Substitutions in a nanobody against a bacteriocin immunity protein

The target is a Streptococcus bacteriocin immunity protein, of a kind that protects bacteria from their own antimicrobial peptides.

Target sequence: MMRNEFRERVEQLLQQKEINENSELSHLFRLAIQNLDRNEKYQTVMANLSQGLSLYLMTHHYQAPKSVIDFGLWIAKAPSQERGRLAFLQMLAQTLQGFR

Starting nanobody: QVQLQESGGGLVQAGGSLRLSCAASGSISDIIVLGWYRQAPGKQRELVAAIEDDGSLEYANSVKGRFTISRDNAANTVYLQMNSLKPEDTAVYYCNVVVYGSTGRPKAYWGQGTQVTVSS

In silico complex, binder last:
Amino acid sequence: MMRNEFRERVEQLLQQKEINENSELSHLFRLAIQNLDRNEKYQTVMANLSQGLSLYLMTHHYQAPKSVIDFGLWIAKAPSQERGRLAFLQMLAQTLQGFR
Amino acid sequence: QVQLQESGGGLVQAGGSLRLSCAASGSISDIIVLGWYRQAPGKQRELVAAIEDDGSLEYANSVKGRFTISRDNAANTVYLQMNSLKPEDTAVYYCNVVVYGSTGRPKAYWGQGTQVTVSS
């Protein structure tokens, strides 16, 4: 996963109205950009954002825009983390309630 | 609205094979993931295999090399080919699909499950 692609994806998410108007999500993504601008290691910034996003998704029962869910799946593809994607998919399905 | 129906479970000897099917009724669009889960008595339900909308495949480590997930879009059906079955594979197997609904919110649909019992 390239660091330029990570920054670009976060910037694209911040351009979406639904995310800009969500104070919790926008703060997570803006903090990631700020930390990149402060020259923090890209892997550390990515890991911290992934952790914050996971907490957000858990506490909101995965009710989030499609772009945020897709980003969560993308970040779970980090080169060292096959278990990250499996865990993400399992939590996504199990947290959602069945519909009647 | 989507309904899922699993079939193909049963009793099989260790080392044997089974093929599970999951037929979906209704229109399915905006799929996030299709998957098979299993739950053994006294244990939490666990993901066994999944297909993402981009075609990426994921497997639990305990089944890699033995199980294969596949999809037939024309038949609106997902399959789980289970080879080299072991007693620890004994569980109820559930089909699952997660989609975005018309409101843009994720929705999950689950089948009722099919029992797989592997005897030693």

The site comprises the target's loop around Y62–P65 and helical stretches spanning K66–K77 and R83–L96. Numbering runs sequentially along each chain, without an antibody scheme. All structures and effects on binding are computed, not measured. Each mutant is built on the running best and compared with it.

1. Is E52V+P106L a tighter or a looser binder than the starting design? Prediction: much tighter. In CDR2, V52 gives up glutamate's salt bridge to the target's R85 and only grazes L73, R85 and L89. In CDR3, P106 packed on the target's I69 and L96; leucine packs on I69 and Y62 and hydrogen-bonds to Y62, backbone to backbone. Leucine has the backbone NH that proline lacks, which may help, though the two substitutions share the credit. Both are carried forward.

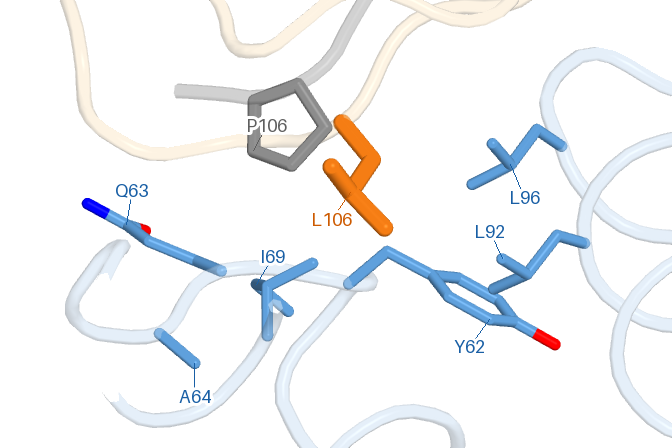
P106L near the target's Y62, I69 and L96, with the old side chain gray, the new one orange and target residues blue. Throughout, dashed lines are the polar contacts of just the one model drawn; the text follows the consensus of the predictions, so the two can differ.

2. Is D54Y+Y59I+Y100F affinity-enhancing, affinity-reducing or neutral? Prediction: strongly affinity-reducing, with no reliable pose. In CDR2, D54 formed salt bridges with the target's K77 and R85, while Y59 only brushed L86. In CDR3, Y100 packed on the target's P65, K66 and I69 and hydrogen-bonded to the A64 and K66 backbone. Losing the charge or the hydroxyl could each be costly.

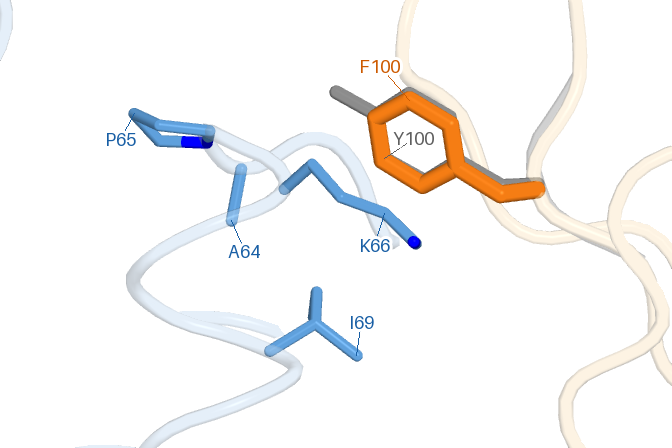
Y100F beside the target's A64, P65, K66 and I69.

3. What happens to binding with D53N+R105Y? Prediction: it probably stays level. In CDR2, N53 trades a salt bridge with the target's K66, and likely repulsion from D70, for a hydrogen bond to D70. In CDR3, Y105 keeps arginine's packing on the target's Q63 but loses its contacts with H61. Gains and losses may cancel, and the running best is unchanged.

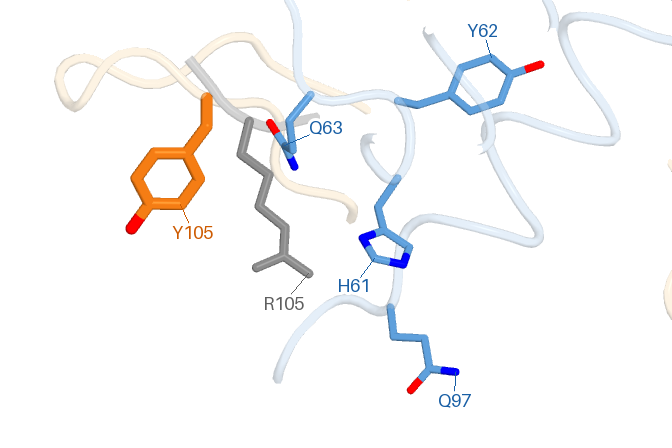
R105Y near the target's H61 and Q63.

4. Does V33Y+D54G+T103I at least match the running best? Prediction: no, it falls far short, and the model cannot place it confidently. V33 in CDR1 packed on the target's L89, where tyrosine may be too bulky. Glycine removes the binder's D54 salt bridges, and isoleucine replaces CDR3's T103, whose backbone bonded to the target's Q63.

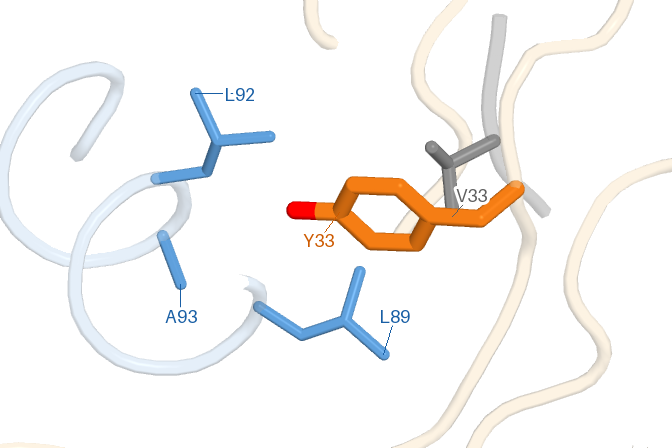
V33Y near the target's L89, L92 and A93.

5. Is Y100W+G104D a tighter or a looser binder? Prediction: looser. The binder's W100 still packs around the target's P65 and K66 but lacks tyrosine's hydrogen bonds. In CDR3, D104 loses glycine's backbone bond to the target's A64 and brings a negative charge near E18. Both changes plausibly weaken the hold on this loop.

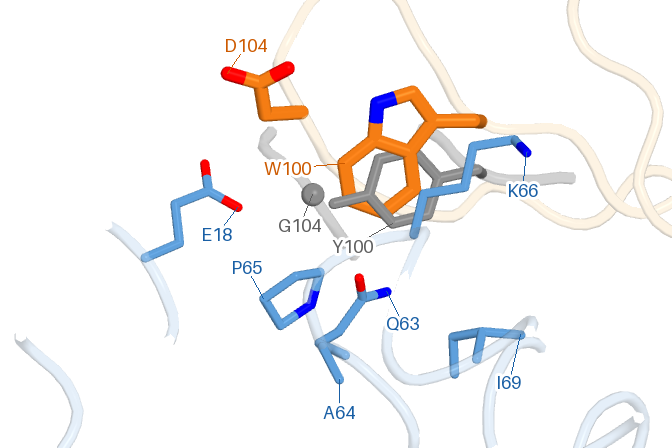
Y100W+G104D with the target's E18, A64, P65 and K66.

6. How would you categorise D53A+E58G+L106M? Prediction: affinity-reducing. The binder's A53 has no steady contact, and G58 in CDR2 gives up a salt bridge to the target's R85 and packing on R85 and L89. The binder's M106 reaches the target's L92 and L96 but leaves Y62. Its new packing apparently cannot make up for the losses.

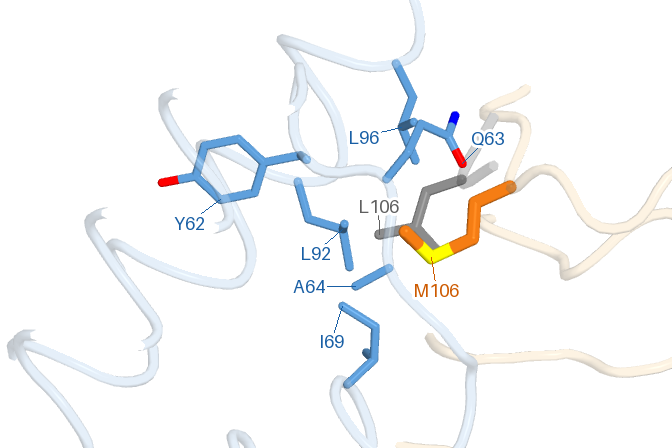
L106M among the target's Y62, Q63, I69, L92 and L96.

7. What does N96Y+Y100I do to binding? Prediction: it probably deteriorates sharply, and no dependable pose emerges. N96, at the base of CDR3, was scarcely in contact with the target's A93, and tyrosine may crowd that spot. Isoleucine at binder position 100 has neither the ring nor the hydroxyl that suited the target's A64–K66 stretch.

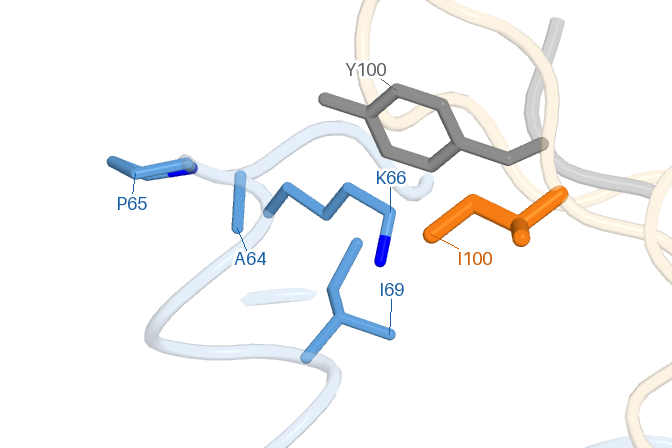
Y100I beside the target's A64, P65, K66 and I69.

8. Is T103S+L106I at least as good as the running best? Prediction: no, it falls short. The binder's S103 loses threonine's backbone bond to the target's Q63. I106 bonds to Q63 instead and packs on I69 and L96, but leaves Y62. The binder's G104 also lets go of A64, suggesting that even conservative changes can unsettle CDR3.

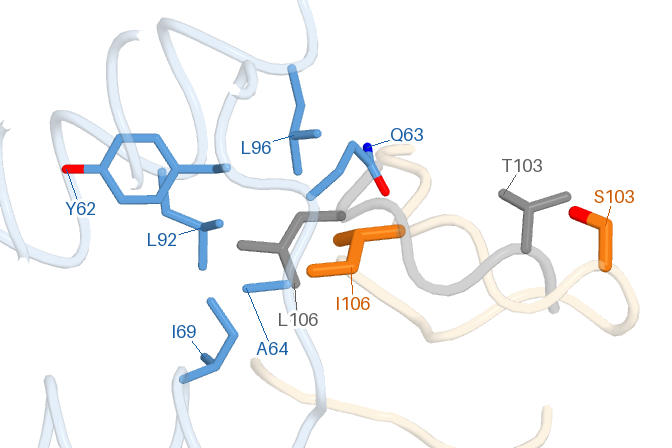
T103S+L106I with the target's Y62, Q63, I69 and L96.

9. Does Y100W+A108P bind more tightly or more loosely? Prediction: much more loosely. The binder's W100 packs only on the target's K66, without tyrosine's hydrogen bonds. P108 in CDR3 touches the target's L96 as alanine did, yet binder residues 103 and 104 lose their backbone bonds to the target. Proline's rigidity may add to the cost of tryptophan.

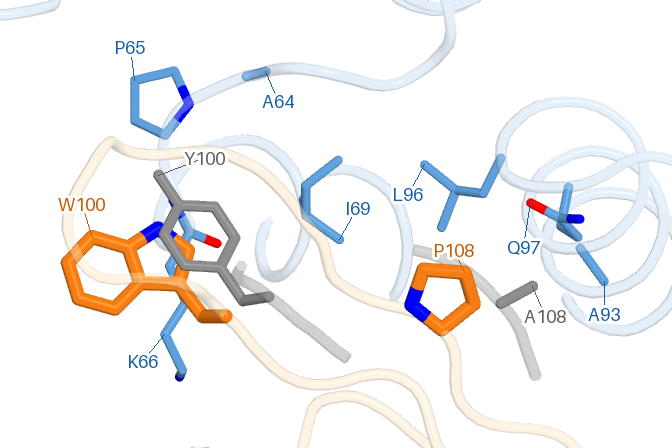
Y100W+A108P with the target's K66 and L96.

10. Does V52I+R105Y enhance affinity, reduce it or leave it alone? Prediction: it reduces affinity. The binder's I52 packs on the target's L73, R85 and L89, which valine only grazed. Y105 again loses the target's H61, and binder residues 103 and 104 lose their bonds to Q63 and A64. Fuller packing at 52 may come at the expense of the fit elsewhere.

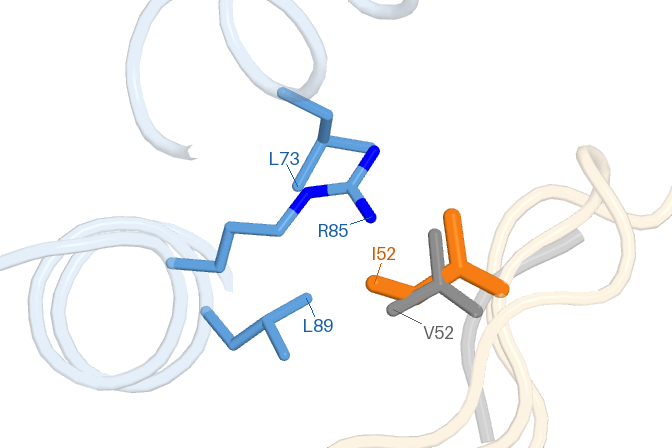
V52I against the target's L73, R85 and L89.

11. What happens to binding with D53N+R105Y+A108L? Prediction: it probably improves. The binder's N53 hydrogen-bonds to the target's D70, and Y105 both packs on and bonds to Q63. L108 covers the target's A93 as well as L96, and the binder's L106 gains L92. Mutant 3 was level without A108L, so leucine makes the difference in this background, probably by covering more of the nonpolar helix face. All three are carried forward.

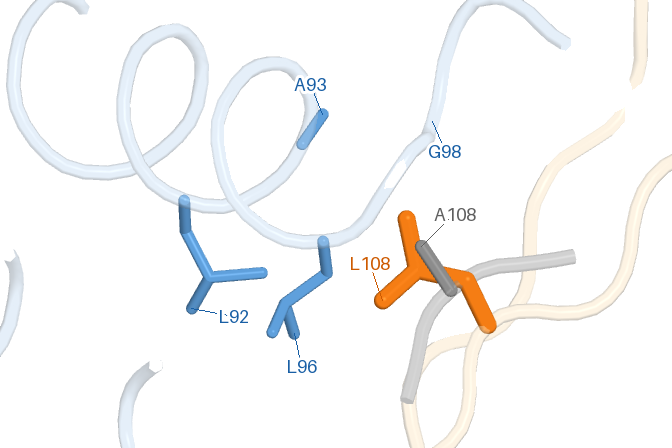
A108L near the target's L92, A93 and L96.

12. Does N53K+Y100W+G104R match or beat the running best? Prediction: no, it falls short. The binder's K53 gains a salt bridge to the target's D70, and R104 a backbone bond to A64. However, W100 lacks tyrosine's hydrogen bonds, and the binder's I32, V52 and Y105 lose packing on I69, L73 and Q63 respectively. These losses seem to outweigh the new bonds.

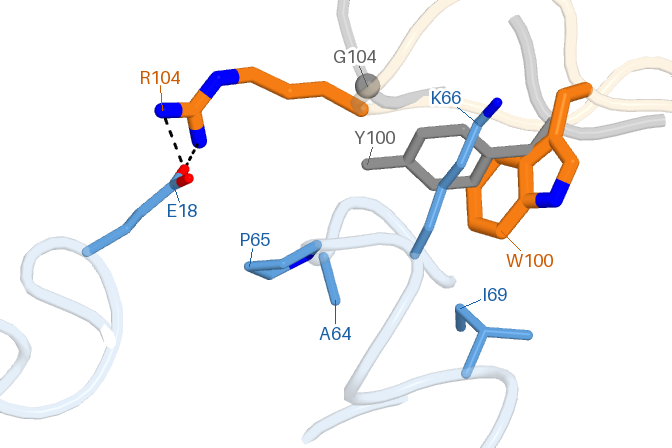
Y100W+G104R with the target's A64, K66 and I69.

13. Is Y59F+S102D a tighter or a looser binder? Prediction: looser. The binder's residue 59 only brushes the target's L86 either way, and CDR3 residue 102 has no steady contact before or after. The binder's I32 loses its packing on I69, but the contacts offer no clear explanation.

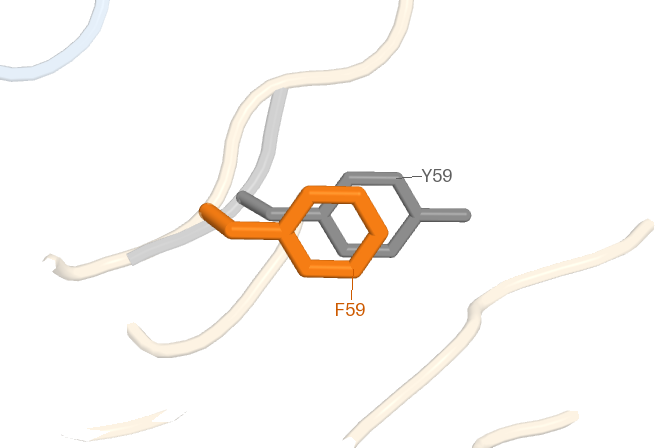
Y59F, with no target residue close enough to be drawn.

14. Which category fits V33W+A50L+V52P? Prediction: strongly affinity-reducing, without a trustworthy pose. The binder's V33 packed on the target's L89, CDR2's A50 lay at its edge, and V52 packed on L73 and R85. Two larger side chains may overfill the space around L89, while proline may distort CDR2.

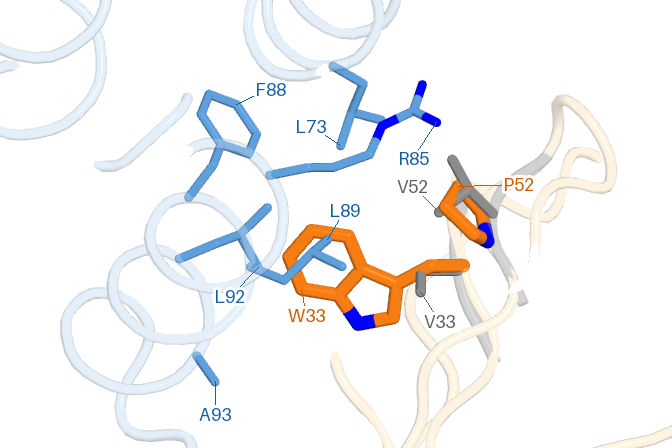
V33W+V52P laid onto the earlier design's pose, near the target's L73, R85 and L89.

15. How does binding respond to D54W+G104T+L108S? Prediction: it probably deteriorates greatly, leaving the placement uncertain. The binder loses D54's salt bridge to the target's R85 and swaps L108, which covered A93 and L96, for a small polar residue. Either could matter. The binder's G104 made little contact, though threonine may restrict the loop.

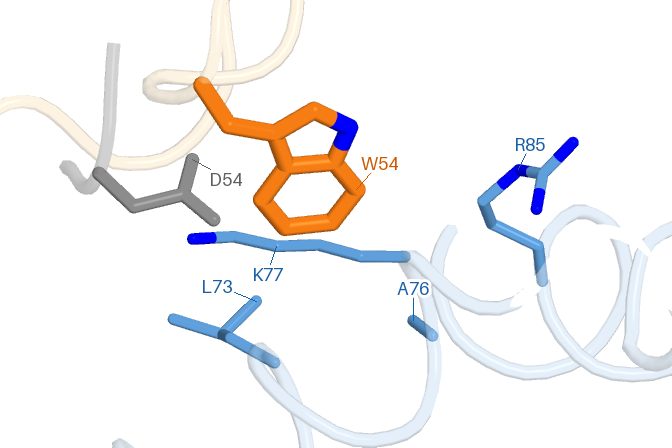
D54W near the target's K77 and R85.

16. Does I32V+Y59F+L108F hold up against the running best? Prediction: no, it falls far short, with no settled pose. Valine shortens CDR1's I32, which packed on the target's I69, and a rigid ring at binder position 108 may fit A93 and L96 poorly. Y59F, on the binder's periphery, also appeared in mutant 13, so the cause remains open.

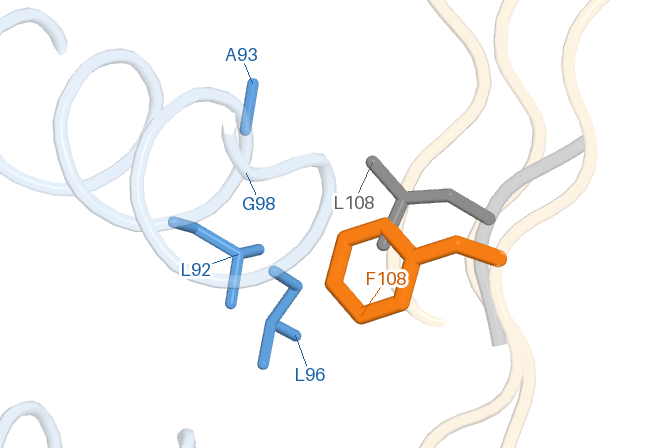
L108F near the target's L92, A93 and L96.

17. Is L106N+L108A a tighter or a looser binder? Prediction: looser. The binder's N106 hydrogen-bonds along the target's Y62–A64 but gives up leucine's packing on Y62, L92 and L96. A108 keeps the target's A93 and gains a backbone bond to T95, but loses L96. The pose shifts, and the binder's N53 parts from D70. Added hydrogen bonds appear to be a poor substitute for nonpolar contact here.

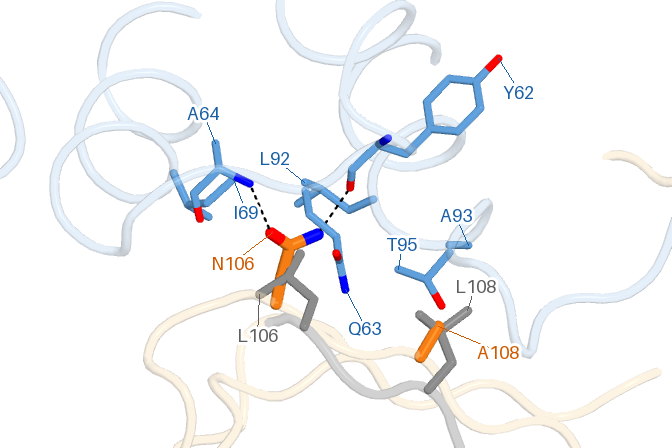
L106N+L108A with the target's Y62, Q63, A64, L92 and A93.

18. Is Y100E+G104H affinity-enhancing, affinity-reducing or neutral? Prediction: strongly affinity-reducing. The binder's E100 touches the target's K66 without forming a salt bridge, and loses tyrosine's hydrogen bonds and packing on P65. H104 gains contacts with the target's E18, A64 and P65, which apparently do not compensate.

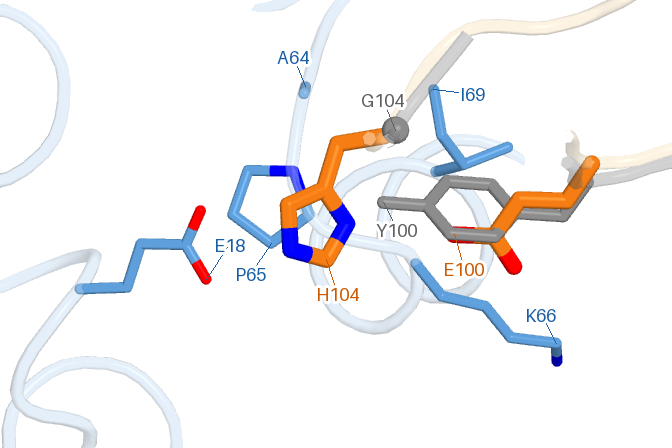
Y100E+G104H with the target's E18, A64, P65 and K66.

The best design overall is mutant 11, carrying E52V+D53N+R105Y+P106L+A108L relative to the start. It is predicted to bind far better than the starting nanobody, with moderate confidence in the modelled interface.

Final sequence: QVQLQESGGGLVQAGGSLRLSCAASGSISDIIVLGWYRQAPGKQRELVAAIVNDGSLEYANSVKGRFTISRDNAANTVYLQMNSLKPEDTAVYYCNVVVYGSTGYLKLYWGQGTQVTVSS

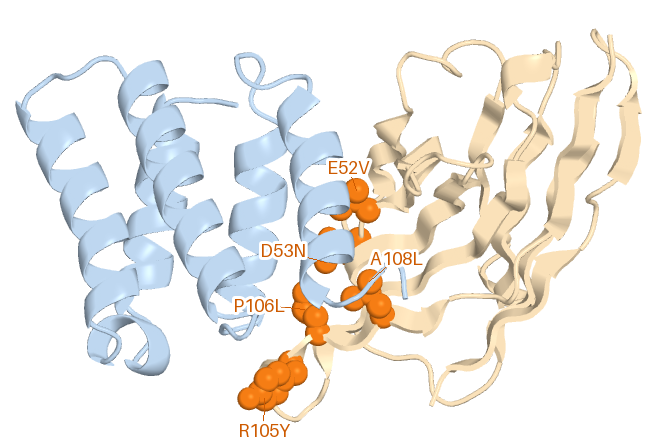
The final complex, with the target pale blue, the binder pale orange and side chains that differ from the start as orange spheres.

What does this target want from a binder? The predictions favor nonpolar side chains of moderate size along its helices: binder leucines at 106 and 108 over the target's Y62, L92, A93 and L96, V33 and framework L47 on L89, V52 on L73, and I32 on I69. They favor tyrosine at binder position 100, packing on the target's P65 and K66 and bonding to the nearby backbone; every mutant that replaced it fared worse. At the polar rim, they favor keeping the binder's D54 and E58 beside the target's R85, and they accept N53 facing D70 and Y105 on Q63.

The predictions argue against aromatics at binder position 33, loss of the charge at 54, and small, polar or ring-containing replacements for L108. Because substitutions always came in groups, these are trends rather than isolated effects. Extra contacts at one position often accompanied a poorer prediction, so each is best weighed against what the rest of the interface loses.